Client: The target is the addiction module toxin RelE, from the Terrabacteria group.

Target sequence: MRIRWTTPARQDLARHHDYIAKDDPDAAERVEAAIAEAVERLADYPHRGRPGQRVGTRELVIADFPTYIVVYRVTETEVRITRIWHGRQSRSRN

Starting minibinder sequence: DREELIRIIKNLERRIRLLRKRLRKAKKDKKGMSKKEKKKKIKEIKRFLRAPYYLLDQFKEALKEQ

Structure prediction before any mutation:
Amino acid sequence: MRIRWTTPARQDLARHHDYIAKDDPDAAERVEAAIAEAVERLADYPHRGRPGQRVGTRELVIADFPTYIVVYRVTETEVRITRIWHGRQSRSRN
Amino acid sequence: DREELIRIIKNLERRIRLLRKRLRKAKKDKKGMSKKEKKKKIKEIKRFLRAPYYLLDQFKEALKEQ
Repeated sequence: MRIRWTTPARQDLARHHDYIAKDDPDAAERVEAAIAEAVERLADYPHRGRPGQRVGTRELVIADFPTYIVVYRVTETEVRITRIWHGRQSRSRN
Repeated sequence: DREELIRIIKNLERRIRLLRKRLRKAKKDKKGMSKKEKKKKIKEIKRFLRAPYYLLDQFKEALKEQ
């Protein structure tokens, strides 16, 4: 199954990397590597994440960095990465 | 948005260049470091390179579709 990164998801990933890299460039690379590897595996295991807060979404907690959560949808043809959250979810989050 | 995607891609390319430079230095630097430490450092840098190459491939494909 193909992986598609939405614009917000690409922006989230870049922001998380840049934020960490200010103080610890190697930690930034480790976190991004873990996220990218987990997303890549969704092509083979699209239902690995838990059901998300919104109907039709799923959430994948990044095992080595569990404050990071990948939010995605599974369609007939693709896994669509919609957001990458850090920290606790807010009830007003999109 | 196309401009932001281009900026992200350029940043990934810059990071790849820096990581490849670090890898070359790690392969040459034998002083003050054990063989085990050197191998561990090289393995970690190679792992760091996988993600930006994967993301670059994905994001460049998205750029073609605009």

Consultant: All structures and outcomes here are model predictions, untested by experiment.

Client: What does R15G/R47E/Q58R do to the binder?

Consultant: It is predicted to destabilize the complex greatly, leaving no reliable binding arrangement. Binder Arg15 originally hydrogen-bonds to target His17 and forms salt bridges with target Glu29 and Glu32, while binder Arg47 pairs with target Glu37. Removing one positive side chain and reversing the other probably suits this acidic surface poorly. Binder position 58, beside target Trp5, may contribute too.

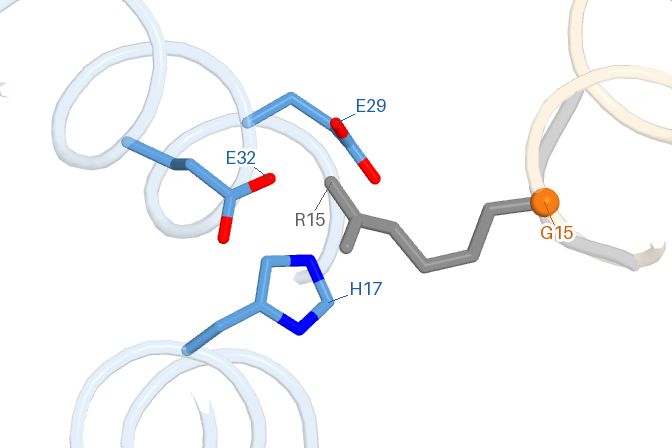
R15G overlaid on the earlier pose near target His17, Glu29 and Glu32, with the old side chain gray, the new one orange and target residues blue. In every panel, a dashed line is a polar contact in that particular model; a bond that most other predictions lack is treated as absent in the text.

Client: And R15S/R22E?

Consultant: The predicted loss is large, with no dependable placement. Serine cannot replace binder Arg15's salt bridges, and glutamate at 22 would put a negative charge where arginine pairs with target Asp26.

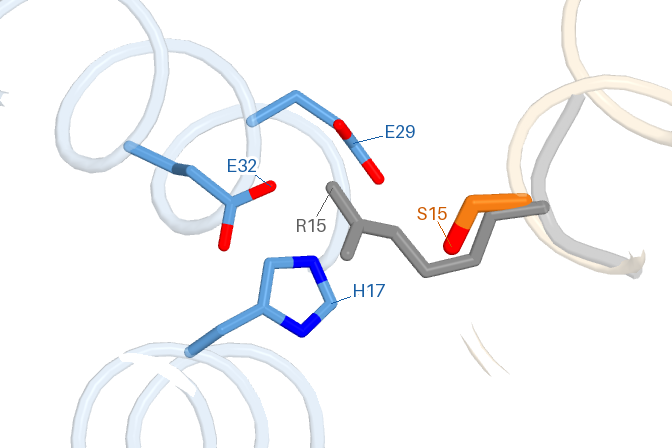
R15S overlaid on the earlier pose, with target His17, Glu29 and Glu32.

Client: How about R22K/F48Q/L55V?

Consultant: Predicted affinity is much lower, and the docking is uncertain. Lysine keeps the charge at 22, so I suspect the lost hydrophobic bulk. Binder Phe48 normally lies against target Asp26, Glu29 and Arg30, and binder Leu55 against target Trp5, Leu13 and Glu32. Glutamine is polar, and valine is shorter and less suited to a helix.

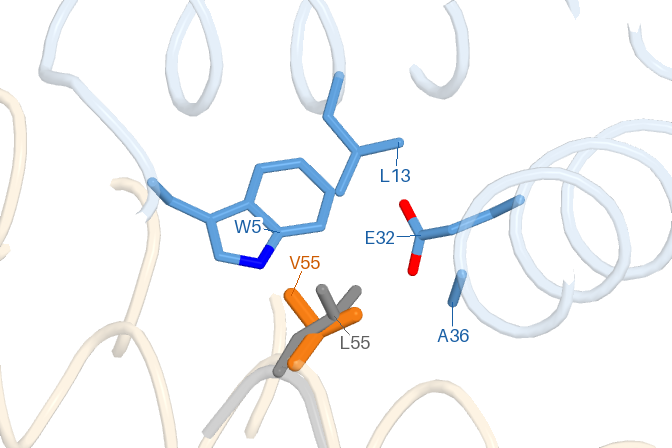
L55V with target Trp5, Leu13, Glu32 and Ala36.

Client: What about L5F/L19F/R47K?

Consultant: That is a predicted loss. Binder Phe5 keeps leucine's contact with target Arg10, and binder Phe19 rests against target Glu29, which leucine only grazes. But binder Lys47 loses the salt bridge to target Glu37, suggesting that arginine's reach matters as well as its charge.

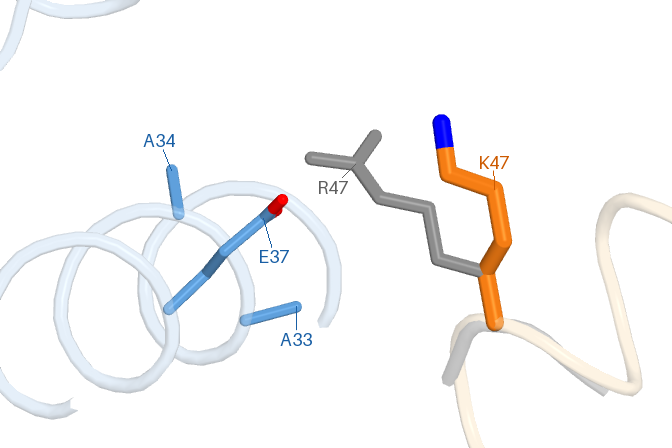
R47K with target Ala33, Ala34 and Glu37.

Client: What happens with L5M/R50M/A51Y?

Consultant: Predicted affinity falls sharply, and no convincing arrangement emerges. Binder Ala51 sits against target Ala33, where tyrosine may not fit. Methionine at 50 cannot keep arginine's salt bridge to target Glu40, and the effect at 5 cannot be separated from these.

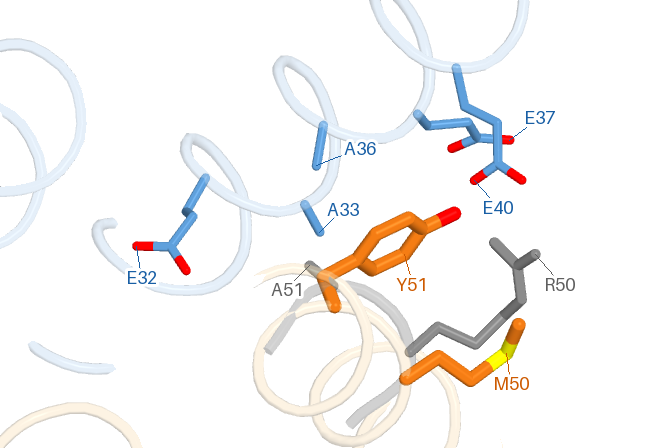
A51Y and R50M with target Glu32, Ala33, Ala36, Glu37 and Glu40.

Client: And E44K/Y54E/F59I?

Consultant: These edits are predicted to destabilize the complex severely, leaving its geometry uncertain. Lysine at 44 could relieve repulsion from target Asp26 but gives up a salt bridge to target Arg30. Glutamate at 54 replaces a ring resting on target Glu40 with a like charge, and isoleucine at 59 removes the ring against target Trp5 and Arg10.

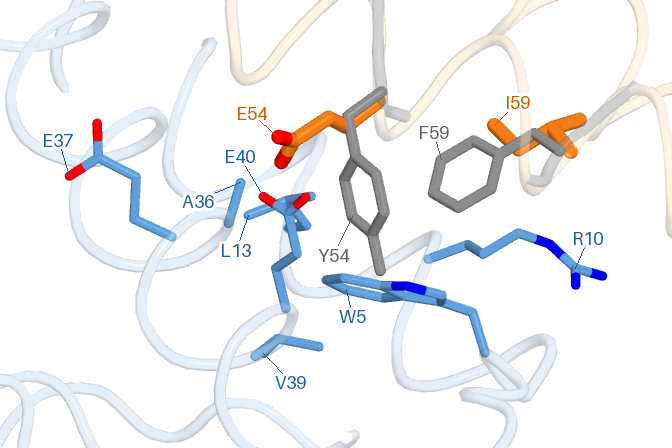
Y54E and F59I overlaid on the earlier pose, with target Trp5, Arg10 and Glu40.

Client: How does I8D/R15H/L19Y fare?

Consultant: Predicted affinity is lower. Binder Asp8 gains a salt bridge to target Arg10 but loses isoleucine's contact with target Ala14. Binder His15 and Tyr19 both hydrogen-bond to target His17, and the histidine also bonds to target Glu32. These apparently fail to make up for the lost hydrophobic contact and binder Arg15's salt bridges.

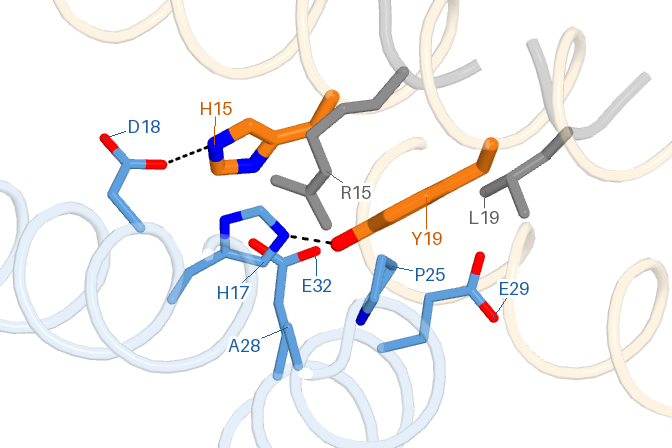
R15H and L19Y with target His17, Glu29 and Glu32.

Client: What about E4L/F59W?

Consultant: The result is a predicted loss. Binder Leu4 still meets target Gln11, and binder Trp59 still meets target Trp5 and Arg10. However, binder Ile8 loses target Ala14 and binder Gln58 loses target Trp5, so the bigger ring may disturb the fit.

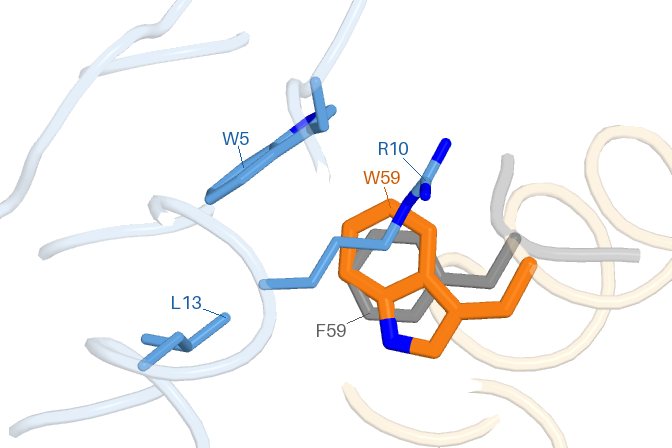
F59W with target Trp5, Arg10 and Leu13.

Client: And L19F/A26T?

Consultant: This pair is predicted to stabilize the complex and becomes the working design. Phenylalanine at 19 turns a glancing touch on target Glu29 into fuller contact, while binder position 26 has no lasting target contact before or after. The ring is a plausible contributor, though it is not isolated and also appears in an earlier loss.

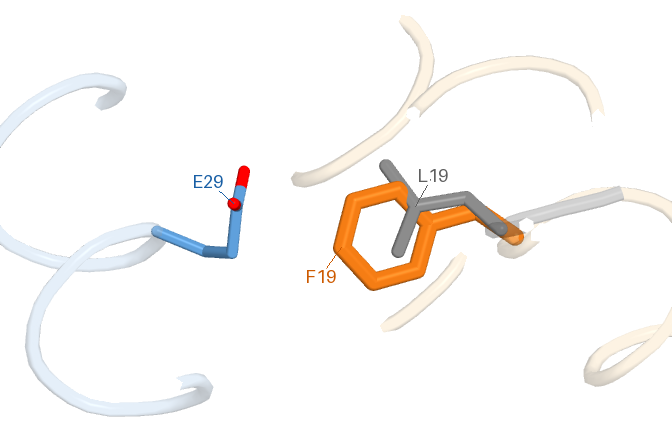
L19F with target Glu29.

Client: With those carried forward, what does E4A/K41R do?

Consultant: Predicted affinity is far lower. Binder position 4 only brushes target Gln11 with either residue, and binder position 41 makes no consistent target contact. The contacts do not explain this result.

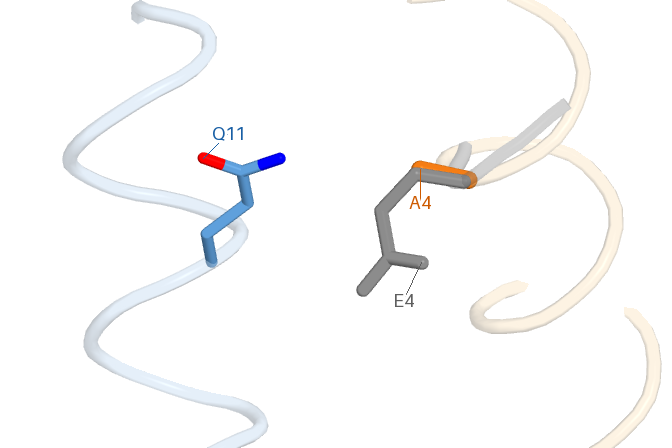
E4A with target Gln11.

Client: How about K28A/K41R/Q58S?

Consultant: It gives a large predicted loss. Serine at 58 keeps little of glutamine's contact with target Trp5, and binder Ile8 loses target Arg10. Neither binder position 28 nor 41 holds the target steadily. K41R is shared with the previous design, making it a suspect without an evident mechanism.

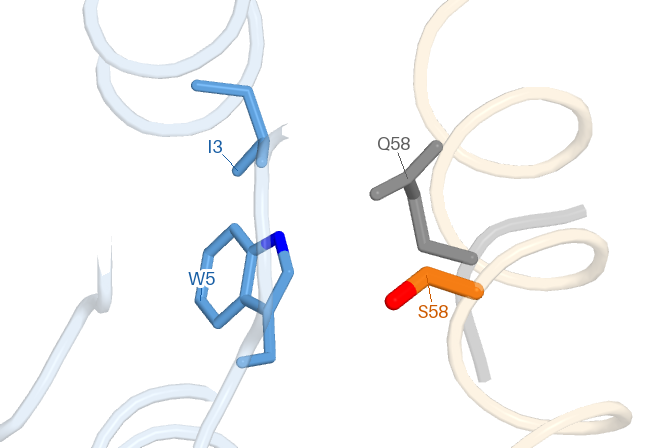
Q58S with target Ile3 and Trp5.

Client: And E4A/P52K/Q58S?

Consultant: The predicted gain is large, and all three edits join the working design. Binder Pro52 has no steady target contact, whereas lysine there forms salt bridges with target Glu29 and Glu32. Replacing proline may also steady the binder's second helix. Binder Ala4 and Ser58 only skim target Gln11 and Trp5, and each appears in an earlier loss, so P52K is the likeliest cause, though it is never tried alone.

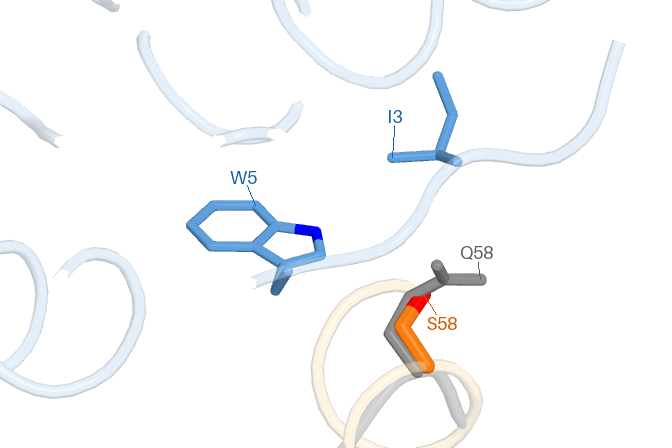
Q58S with target Ile3 and Trp5.

Client: From there, what about L5M/I8V/F19L?

Consultant: The combination is predicted to destabilize the complex. Binder Met5 keeps the contact with target Arg10, but binder Val8 loses isoleucine's hold on target Arg10, Gln11 and Ala14. Binder Leu19 hardly reaches target Glu29. The smaller side chains probably leave the first helix less well seated.

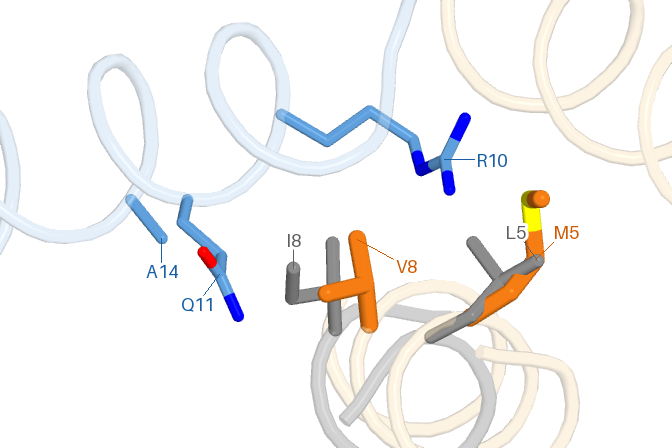
I8V and L5M with target Arg10, Gln11 and Ala14.

Client: What comes of F19G/F48L/Y54F?

Consultant: Predicted affinity is about unchanged, so the working design stays. Glycine at 19 gives up target Glu29, while binder Leu48 preserves contact with target Glu29 and Arg30. Binder Phe54 keeps target Glu40 and adds target Ala36 and Val39. That hydrophobic contact may offset the missing ring at 19, or that ring may matter little here.

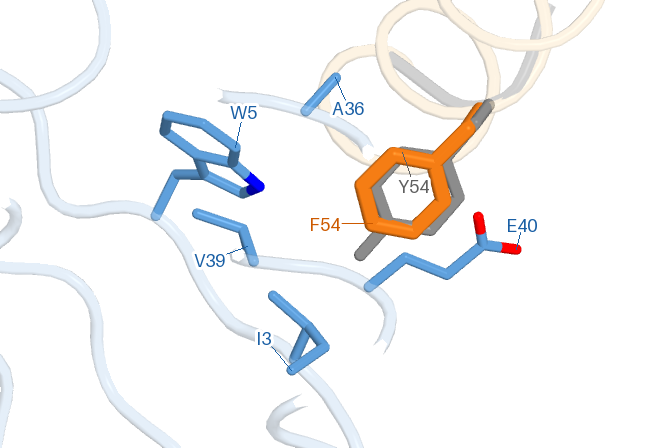
Y54F with target Ala36, Val39 and Glu40.

Client: And D1N/F48Y?

Consultant: There is no clear predicted change, and neither edit is kept. Asparagine at 1 loses aspartate's hydrogen bond to target Thr7. Binder Tyr48 retains target Glu29 and Arg30 and also reaches target Ala33, suggesting room for its hydroxyl.

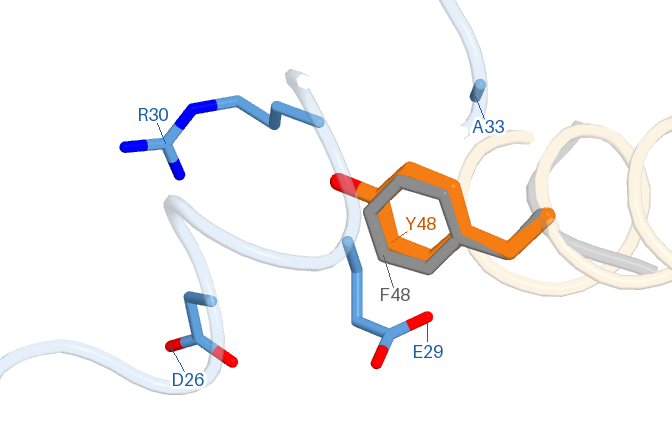
F48Y with target Asp26, Glu29, Arg30 and Ala33.

Client: How does R47Y/F59K do?

Consultant: It brings a steep predicted loss, with no trustworthy placement. Tyrosine cannot reproduce binder Arg47's salt bridge to target Glu37. Lysine at 59 removes the ring against target Trp5 and would bring positive charge near target Arg10. Either could be responsible.

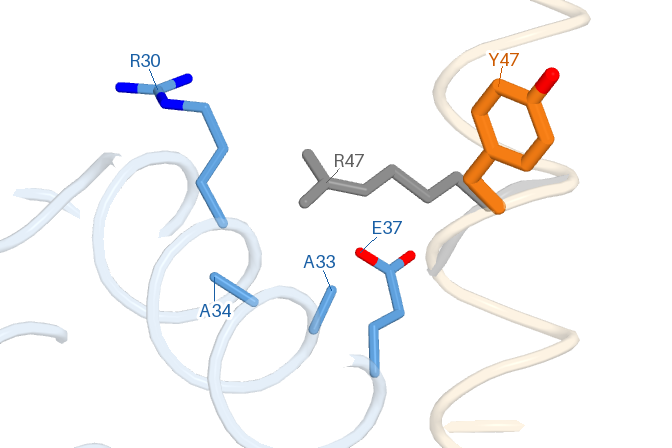
R47Y overlaid on the earlier pose, with target Arg30, Ala33, Ala34 and Glu37.

Client: What about R15P/F48M?

Consultant: Predicted affinity drops. Binder Met48 maintains contact with target Glu29 and Arg30, so the proline is the likelier culprit. It loses arginine's bonds to target His17, Glu29 and Glu32, and may distort the binder's first helix.

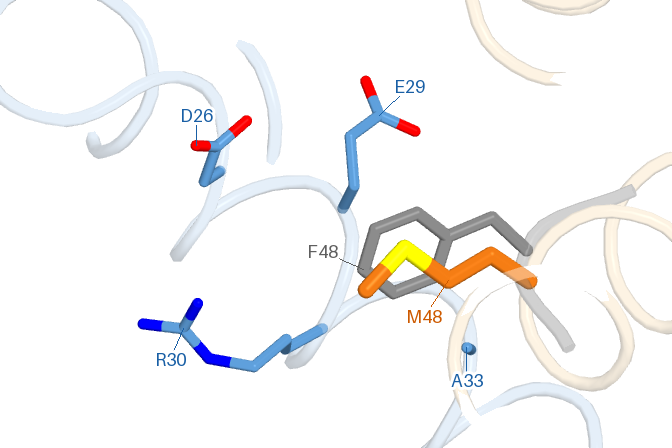
F48M with target Asp26, Glu29, Arg30 and Ala33.

Client: And Y54Q/F59L/E65K?

Consultant: This design is a predicted loss. Binder Gln54 scarcely meets target Glu40, and binder Leu59 keeps target Arg10 but loses target Trp5. Lysine at 65 trades a salt bridge to target Arg2 for a like charge near target Arg4.

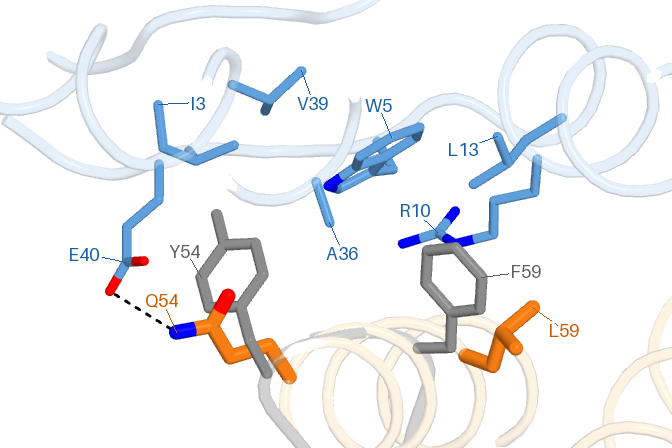
Y54Q and F59L with target Trp5, Arg10 and Glu40.

Client: What does F59Y/E65K do?

Consultant: Predicted affinity stays about level, and the edits are not carried forward. Binder Tyr59 keeps phenylalanine's contacts with target Trp5 and Arg10, while binder Lys65 loses the salt bridge and sits near target Arg2. The charge reversal seems tolerable, which points to the missing rings in the previous design's loss.

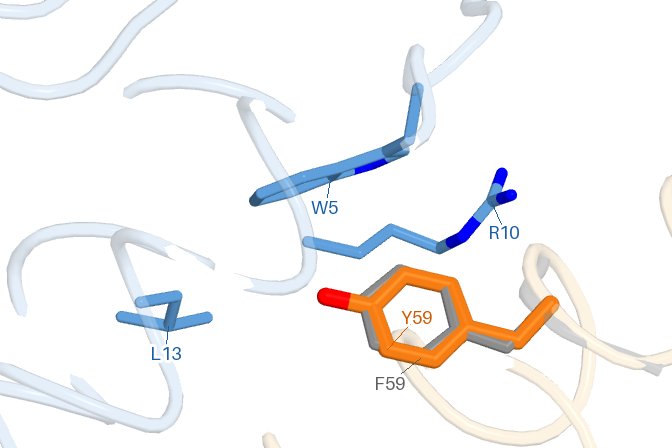
F59Y with target Trp5, Arg10 and Leu13.

Client: Which design is best overall?

Consultant: The one carrying E4A/L19F/A26T/P52K/Q58S, with a confidently modelled interface and much higher predicted affinity than the start.

Final sequence: DREALIRIIKNLERRIRLFRKRLRKTKKDKKGMSKKEKKKKIKEIKRFLRAKYYLLDSFKEALKEQ

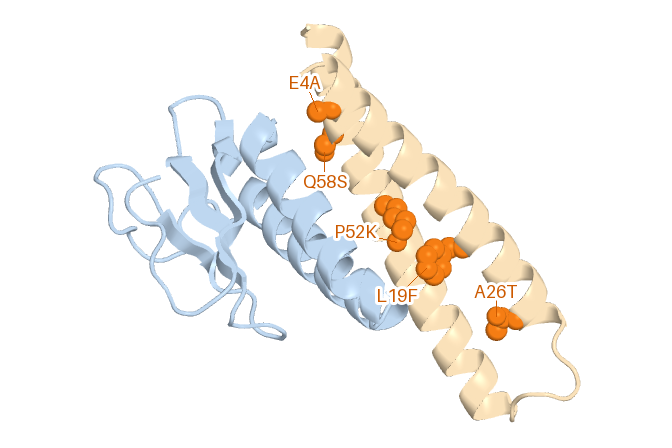
The final complex, with the target pale blue, the binder pale orange and side chains that differ from the start as orange spheres.

Client: So what does this target want from a binder?

Consultant: The predictions favor long positive side chains facing its acidic residues: binder Arg15 and Lys52 at target Glu29 and Glu32, binder Arg22 at target Asp26, and binder Arg47 at target Glu37.

They also favor well-fitted hydrophobic groups: binder Ile8 against target Arg10 and Ala14, binder Leu55 against target Trp5 and Leu13, and phenylalanine or tyrosine at 59 against target Trp5 and Arg10. Binder position 54 appears to prefer a ring, 48 accepts leucine, phenylalanine or tyrosine, and 51 probably needs to stay small opposite target Ala33.

Since every design combines edits, these preferences are inferences. The predictions argue against acidic residues facing the target's acidic surface, proline within the binding helices, smaller side chains at 8 and 55, and, for unexplained reasons, arginine at 41.